Biochemist: The only arginine in this site sits on a loop, in a surface otherwise rich in glutamates. It belongs to a CoA-binding domain-containing protein, possibly just one domain of it, and the binder is an antibody Fv.

The target sequence is: MQDLINEFISQKRFAIVGATDDPQKYGNEIFKNLRSRGYEVYPVNPRLKELEGSKCYPTLSDIPVKVDVVDIVVPPTVAEEVVKEAKRLGLECIWLQPGAESEAIVSFCQENGMKVVYNVCVMMN

The starting design is: VH: EVKLVESGGGLVKPGGSLKLSCAASGFTFKKYQMSWVRQTPEKRLEWVATINFDGGSTYSLDSVKGRFTFFRDNARNTLYLQMSSLRSEDTAMYFCSRVNTSTGLDYWGQGTLVTVSS VL: DVLMTQTPLSLPVGLGDQASISCRSSQSLLYYLGINFLEWYLQKPGQSPKLLIYKASNRASGVPDRFSGSGSGTDFTLKISRVEAEDLGVYYCFQVLEIPPTFGGGTKLEIK

Predicted structure:
Amino acid sequence: MQDLINEFISQKRFAIVGATDDPQKYGNEIFKNLRSRGYEVYPVNPRLKELEGSKCYPTLSDIPVKVDVVDIVVPPTVAEEVVKEAKRLGLECIWLQPGAESEAIVSFCQENGMKVVYNVCVMMN
Amino acid sequence: EVKLVESGGGLVKPGGSLKLSCAASGFTFKKYQMSWVRQTPEKRLEWVATINFDGGSTYSLDSVKGRFTFFRDNARNTLYLQMSSLRSEDTAMYFCSRVNTSTGLDYWGQGTLVTVSS
Amino acid sequence: DVLMTQTPLSLPVGLGDQASISCRSSQSLLYYLGINFLEWYLQKPGQSPKLLIYKASNRASGVPDRFSGSGSGTDFTLKISRVEAEDLGVYYCFQVLEIPPTFGGGTKLEIK
Repeated sequence: MQDLINEFISQKRFAIVGATDDPQKYGNEIFKNLRSRGYEVYPVNPRLKELEGSKCYPTLSDIPVKVDVVDIVVPPTVAEEVVKEAKRLGLECIWLQPGAESEAIVSFCQENGMKVVYNVCVMMN
Repeated sequence: EVKLVESGGGLVKPGGSLKLSCAASGFTFKKYQMSWVRQTPEKRLEWVATINFDGGSTYSLDSVKGRFTFFRDNARNTLYLQMSSLRSEDTAMYFCSRVNTSTGLDYWGQGTLVTVSS
Repeated sequence: DVLMTQTPLSLPVGLGDQASISCRSSQSLLYYLGINFLEWYLQKPGQSPKLLIYKASNRASGVPDRFSGSGSGTDFTLKISRVEAEDLGVYYCFQVLEIPPTFGGGTKLEIK
């Protein structure tokens, strides 16, 4: 797991699925944290058009570049749909934040050759 | 067949403690998230907590944080809820449920009754 | 927290009648890929709840096709085309988009 974490944090482009303008939400903290660390951050939230000066995208497929890491901050029922779309788009690096993971999602990633990090917060790495 | 059996309910005074158990069989327990859901005397359903498949993360109602501890023993196929500082509003039938992330709470136990009364 | 409001609270029906139960959420449940993160459960008398419908309109395994779910956003409906005695009980909607996930107050389907 630690080698995979190191690989992911060395990348540049992060999609944040569940990024939000609610300052009491985890997706808000993660967006701010990654942006302040110099990552290219692509917030994904079907309810927002913009997040703190950045264009916000309804889905992963609406992002105009291929992101390196998909960072997922939504409940597992939503995360499962996100990971299925990520596979369809050829996005191979999945980070499931605490609370987003399930064994079914982790197994899906592994069975489809997708790298998956889970049970660890991106802000602590 | 999937089977979930709760136990450990009872009558306690406010401020008291109880430990609930949920014995699982008929499926690979360690592969599934598990939830606690409670039903009040007024028949309202309330989600209490979900614990991930390996016990590495848990999320719960704010009103039970610091009072309820959730854990699982995958070697014994058992889910646990340690309750402390119980309040009258915690009075409910407590169900454990298996989480299928594609569909929902697909199997439930019969429940165990917790009554918090002076 | 997302408030889930069900109507009616009690629905008397004759066997063989059509039944329709409404669920409204205080926030939209329409999210990623146009999916509505709403479930329906039935609790028969003396039993635990059972999953009927997921993602607003998909029947769970073993659920008869007389059950159908519809709606989007904040307004959802569960329909039973021909009520049978085994369908009697309390129906709950459940949102799983926001934490904490929350149930509606229930609708009791009972004999007229």

How should I read the comparisons?

Structural biologist: Every structure and outcome here is a computed prediction, with nothing measured. Numbering runs sequentially along each chain. Each variant is compared with the parent sequence, meaning the best design up to that point.

Biochemist: What do VL L30E and F37Y, both in CDR-L1, do together?

Structural biologist: The variant ranks higher and becomes the parent sequence. VL position 30 only grazes target R47 with either residue, and VL Y37 rests against target T77 and V78 as the phenylalanine did. A glutamate near an arginine could help, as could the added hydroxyl, but the contacts explain little and neither swap can take sole credit.

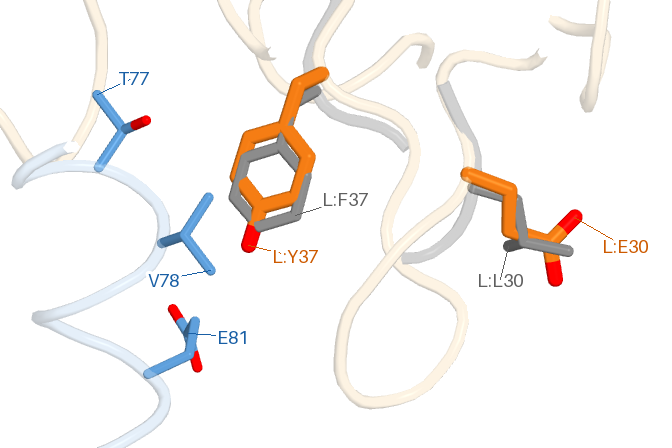
VL F37Y and L30E near target T77, V78 and E81, with old side chains gray, new ones orange and target residues blue. Only one of the repeated predictions is pictured each time, with dashes for its possible hydrogen bonds; the text goes by what most predictions agree on, which may be fewer bonds.

Biochemist: How about VH N52V in CDR-H2 with VL E30I?

Structural biologist: That pair is predicted to bind worse. VH N52 hydrogen-bonds to target N119, whereas valine has no polar side chain and merely brushes target E101. VL I30 gains a backbone hydrogen bond to target R47, and VL Y31 reaches target N45 and V74. Either swap could be responsible for the decline.

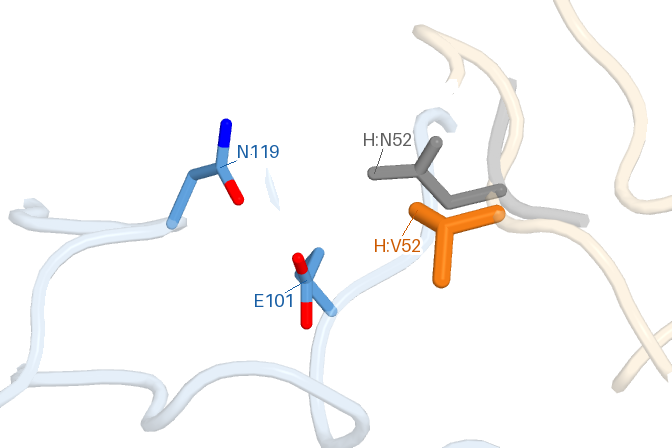
VH N52V with target E101 and N119.

Biochemist: What happens with VH T101Y in CDR-H3?

Structural biologist: It ranks lower. The threonine lies against target P76 and hydrogen-bonds to target E80. Tyrosine keeps the proline contact and reaches target S102, but loses that bond. Its ring may be too large for a place that suits a short polar side chain.

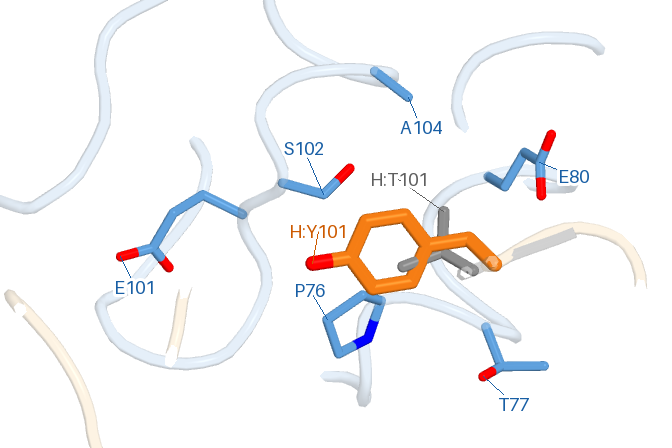
VH T101Y among target P76, T77, E80, S102 and their neighbours.

Biochemist: And VL Y32S in CDR-L1?

Structural biologist: The swap is expected to reduce affinity sharply. The tyrosine nestles among target T59, E81, V82 and E85, hydrogen-bonding to E85 and the backbone of target L60. With serine, no reliable bound arrangement emerges. Presumably its hydroxyl cannot reach those partners, and the space the ring filled is left empty.

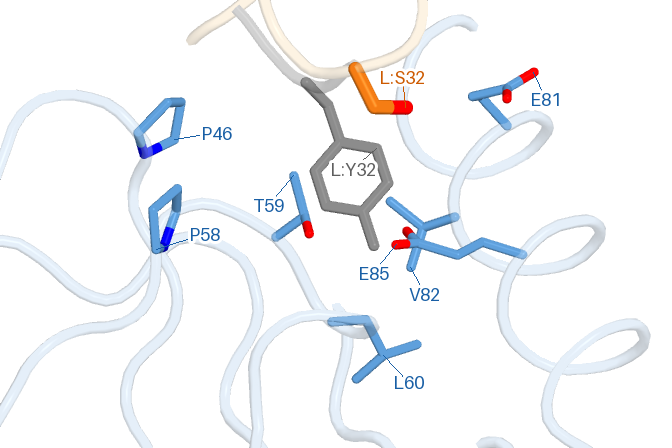
VL Y32S with target residues including T59, L60, E81, V82 and E85.

Biochemist: What about leucine there, VL Y32L?

Structural biologist: This variant ranks far lower too, and the binder again cannot be placed with confidence. Leucine offers hydrophobic bulk but has neither a flat ring nor a hydroxyl. Taken with serine, it suggests that this part of the target wants tyrosine's combination of reach, surface and hydrogen bonding.

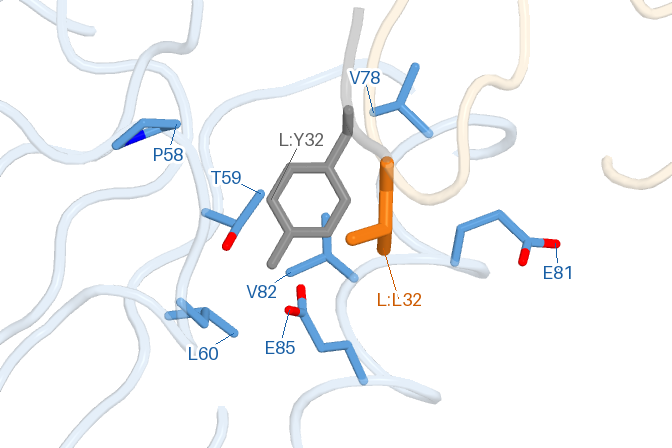
VL Y32L with target residues including T59, L60, V78, V82 and E85.

Biochemist: How does VL K55R in CDR-L2 fare with VL L97Y in CDR-L3?

Structural biologist: Predicted binding is worse. The arginine preserves the lysine's salt bridge to target E81, leans against that residue and hydrogen-bonds to the backbone of target T77. VL Y97 presses against target R47 and V78, which the leucine hardly reached. These added contacts do not explain the drop, and the parent sequence stands.

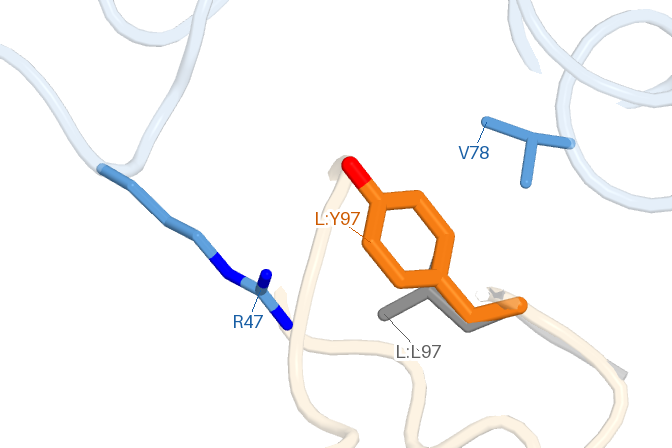
VL L97Y beside target R47 and V78.

Biochemist: What of VH T101M with VL L33D in CDR-L1?

Structural biologist: The pair ranks far lower, with no trustworthy model of the complex. Methionine removes the hydroxyl that bonded to target E80. VL L33 lay at the fringe of target T59 and E85, so an aspartate there might be repelled by that glutamate. Either change, or both, could be the cause.

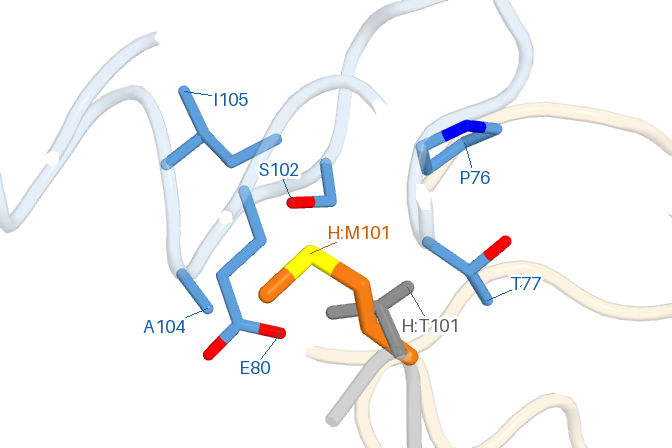
VH T101M with target residues including P76, E80, S102 and I105.

Biochemist: And VH T101W by itself?

Structural biologist: Tryptophan is expected to reduce affinity. It touches target S102 but gives up the threonine's contacts with target P76 and E80. VH S102 also loses its backbone hydrogen bond to E80, although VL K55 gains a salt bridge there. As with tyrosine, I infer that a large side chain fits poorly.

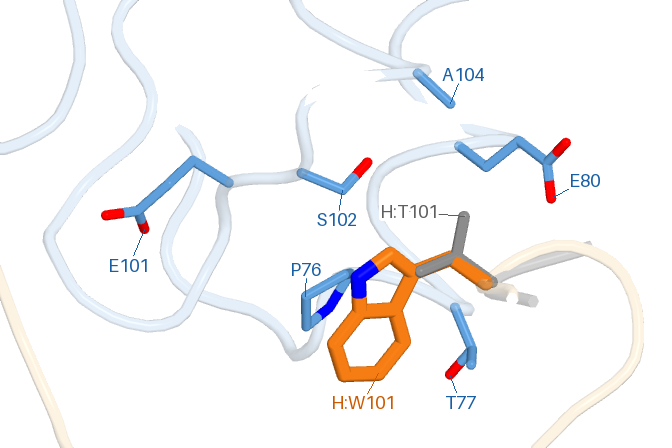
VH T101W among target P76, T77, E80, S102 and their neighbours.

Biochemist: What does VH N52S do?

Structural biologist: It is predicted to bind better, so serine joins the parent sequence. The contacts do not show why. The hydrogen bond to target N119 disappears, and serine only skims target E101. VH D54 now sits near the like charge of E101, and VH S102 loses its backbone bond to target E80. Perhaps a smaller polar residue lets CDR-H2 settle more comfortably.

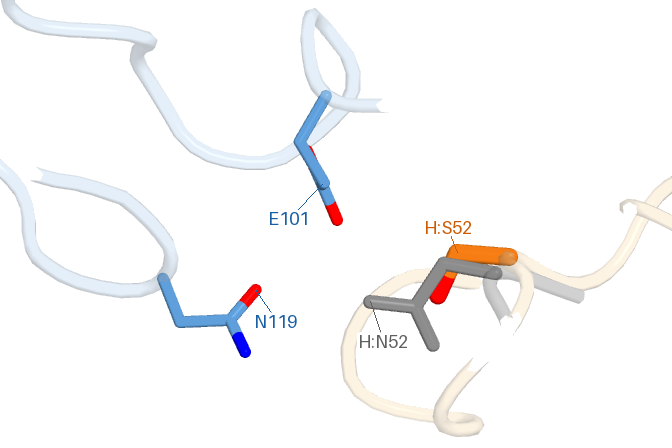
VH N52S with target E101 and N119.

Biochemist: How about VL S28Y in CDR-L1 with VL E98F in CDR-L3?

Structural biologist: Together they rank lower. VL position 28 keeps its hydrogen bond to target R47, which uses the binder's backbone. VL E98 forms salt bridges with target K25 and R47, while phenylalanine simply lies against the arginine. Losing that charge pairing is the likelier cause, though the swaps are not separated.

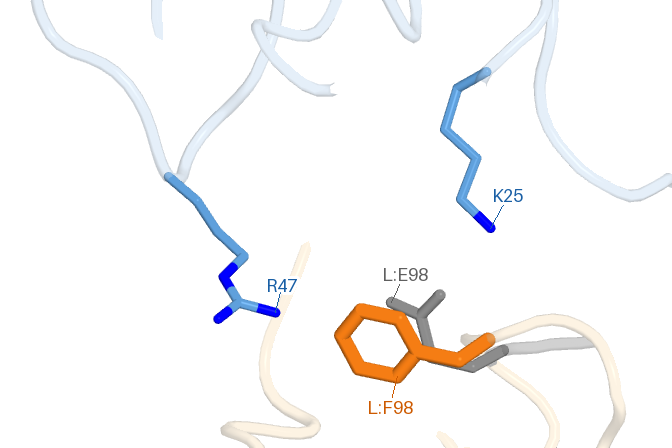
VL E98F with target K25 and R47.

Biochemist: What about VH Q33V in CDR-H1?

Structural biologist: The prediction is for worse binding. In this parent sequence, the glutamine makes only glancing contact with target P76 and E101. Valine meets target S102, and VH S57 gains contact with target P98, so no obvious loss explains the result. A nonpolar side chain may be a poor match for this polar loop.

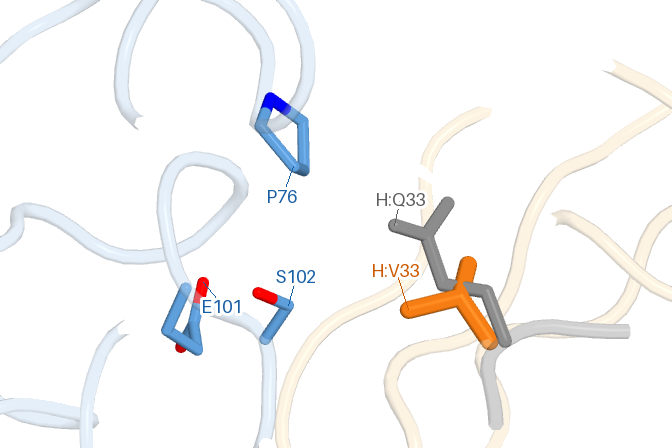
VH Q33V near target P76, E101 and S102.

Biochemist: And VL K55R paired with VL E30L?

Structural biologist: The ranking is essentially unchanged, and the parent sequence stays. Arginine again keeps the salt bridge to target E81 and bonds to the backbone of target T77. The restored VL L30 remains at the edge of target R47. Unless the effects cancel, both positions tolerate these swaps, which casts suspicion on VL L97Y in the earlier pairing.

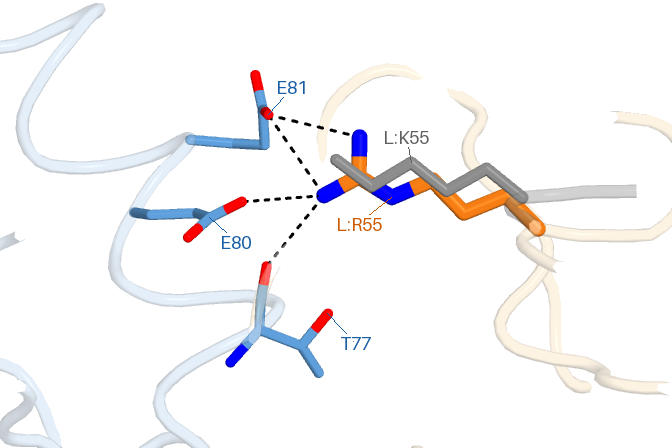
VL K55R with target T77, E80 and E81.

Biochemist: What does VH G56K in CDR-H2 do?

Structural biologist: Predicted affinity stays about level, so it is not kept. Glycine scarcely meets target N119, while lysine lies along it. The new charge finds no salt bridge, which may be why the extra contact brings nothing.

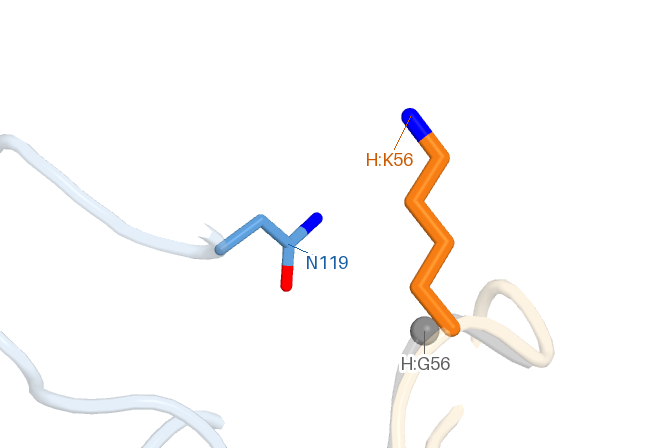
VH G56K beside target N119.

Biochemist: And its neighbour, VH S57N?

Structural biologist: That variant ranks about the same, and serine remains. Serine hydrogen-bonds to target E101 and the backbone of target G99. Asparagine bonds to target E101 and N119 and touches target P98, while VH Y59 takes over the G99 bond. It looks like an even trade between polar arrangements.

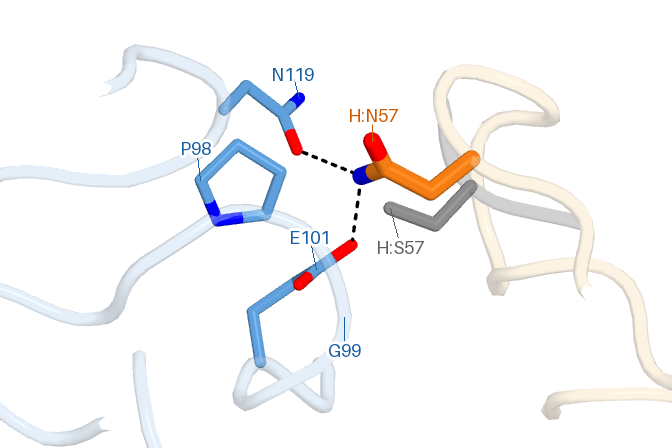
VH S57N with target P98, G99, E101 and N119.

Biochemist: What happens with VH S52L and F53Y together in CDR-H2?

Structural biologist: They are expected to reduce affinity. Leucine grazes target G99 instead of E101, and VH Y53 keeps the phenylalanine's contacts with target E101 and S102 but loses E103. VH S57 also loses its hydrogen bonds to target G99 and E101, despite new bonds elsewhere. Crowding by leucine is plausible, but the tyrosine may contribute.

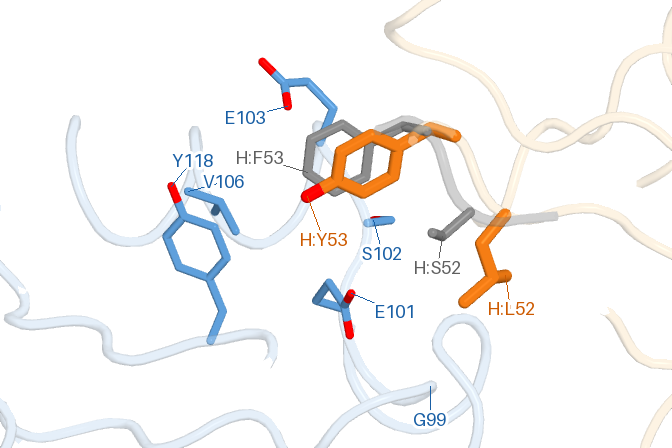
VH F53Y and S52L with target G99, E101, S102, E103, V106 and Y118.

Biochemist: How does VH Q33N fare?

Structural biologist: It ranks higher and is carried forward. Where glutamine made only light contact, the shorter asparagine hydrogen-bonds to the backbone of target E101 and sits against target S102. VH S52 closes on E101, VH F53 reaches target Y118, and VH D54 is no longer near the charge of E101, although VH T101 loses its bond to target E80. Valine also reached target S102, so the well-placed amide is probably what matters.

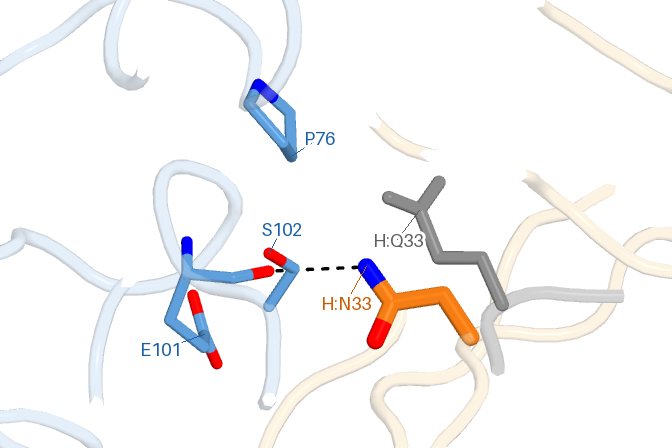
VH Q33N near target P76, E101 and S102.

Biochemist: And VH F53I?

Structural biologist: This swap is predicted to bind far worse. Phenylalanine spreads across target E101, S102, E103, V106 and Y118, whereas isoleucine retains only E103. VH N33, S52 and S57 lose packing too, and the return of the bond from VH T101 to target E80 does not compensate. The broad ring appears to seat the surrounding loops.

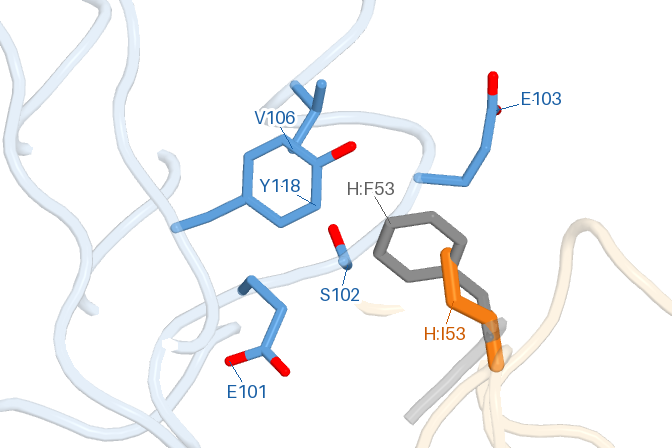
VH F53I with target E101, S102, E103, V106 and Y118.

Biochemist: Which design comes out best overall?

Structural biologist: The one carrying VH Q33N and N52S with VL L30E and F37Y. It ranks far higher than the start, and its interface is predicted with confidence.

Its sequence is: VH: EVKLVESGGGLVKPGGSLKLSCAASGFTFKKYNMSWVRQTPEKRLEWVATISFDGGSTYSLDSVKGRFTFFRDNARNTLYLQMSSLRSEDTAMYFCSRVNTSTGLDYWGQGTLVTVSS VL: DVLMTQTPLSLPVGLGDQASISCRSSQSLEYYLGINYLEWYLQKPGQSPKLLIYKASNRASGVPDRFSGSGSGTDFTLKISRVEAEDLGVYYCFQVLEIPPTFGGGTKLEIK

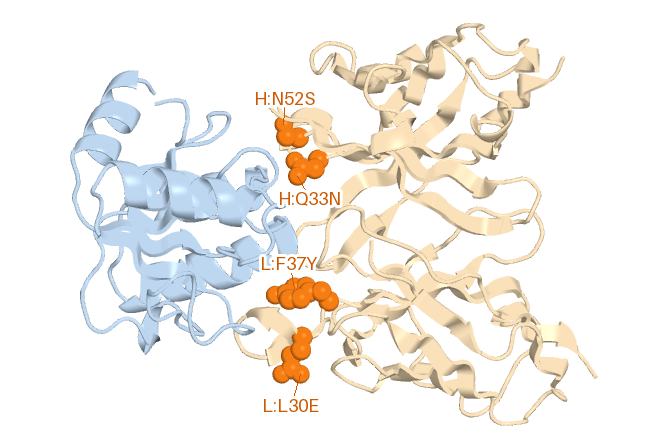
The final complex, with the target pale blue, the binder pale orange and side chains that differ from the start as orange spheres.

Biochemist: So what does this target want from a binder?

Structural biologist: The predictions favor aromatic anchors on both chains: VL Y32 between the target's T59–L60 stretch and the helix bearing E81 and V82, and VH F53 across target E101 to V106 and Y118. They favor compact polar residues at VH N33 and S52, facing target E101, and at VH T101, beside target P76 and S102. The best model also pairs VL E98 with target K25 and R47, and VL K55 with target E81. VL E30 and Y37 are favored as a pair, while VH positions 56 and 57 seem to allow some latitude.

The predictions argue against replacing either anchor with a smaller side chain, putting a large ring at VH position 101, or using valine at VH position 33. Less certainly, they disfavor hydrophobic residues at VH position 52 and removing the charge at VL position 98. Extra contacts alone are no guide to better predicted binding.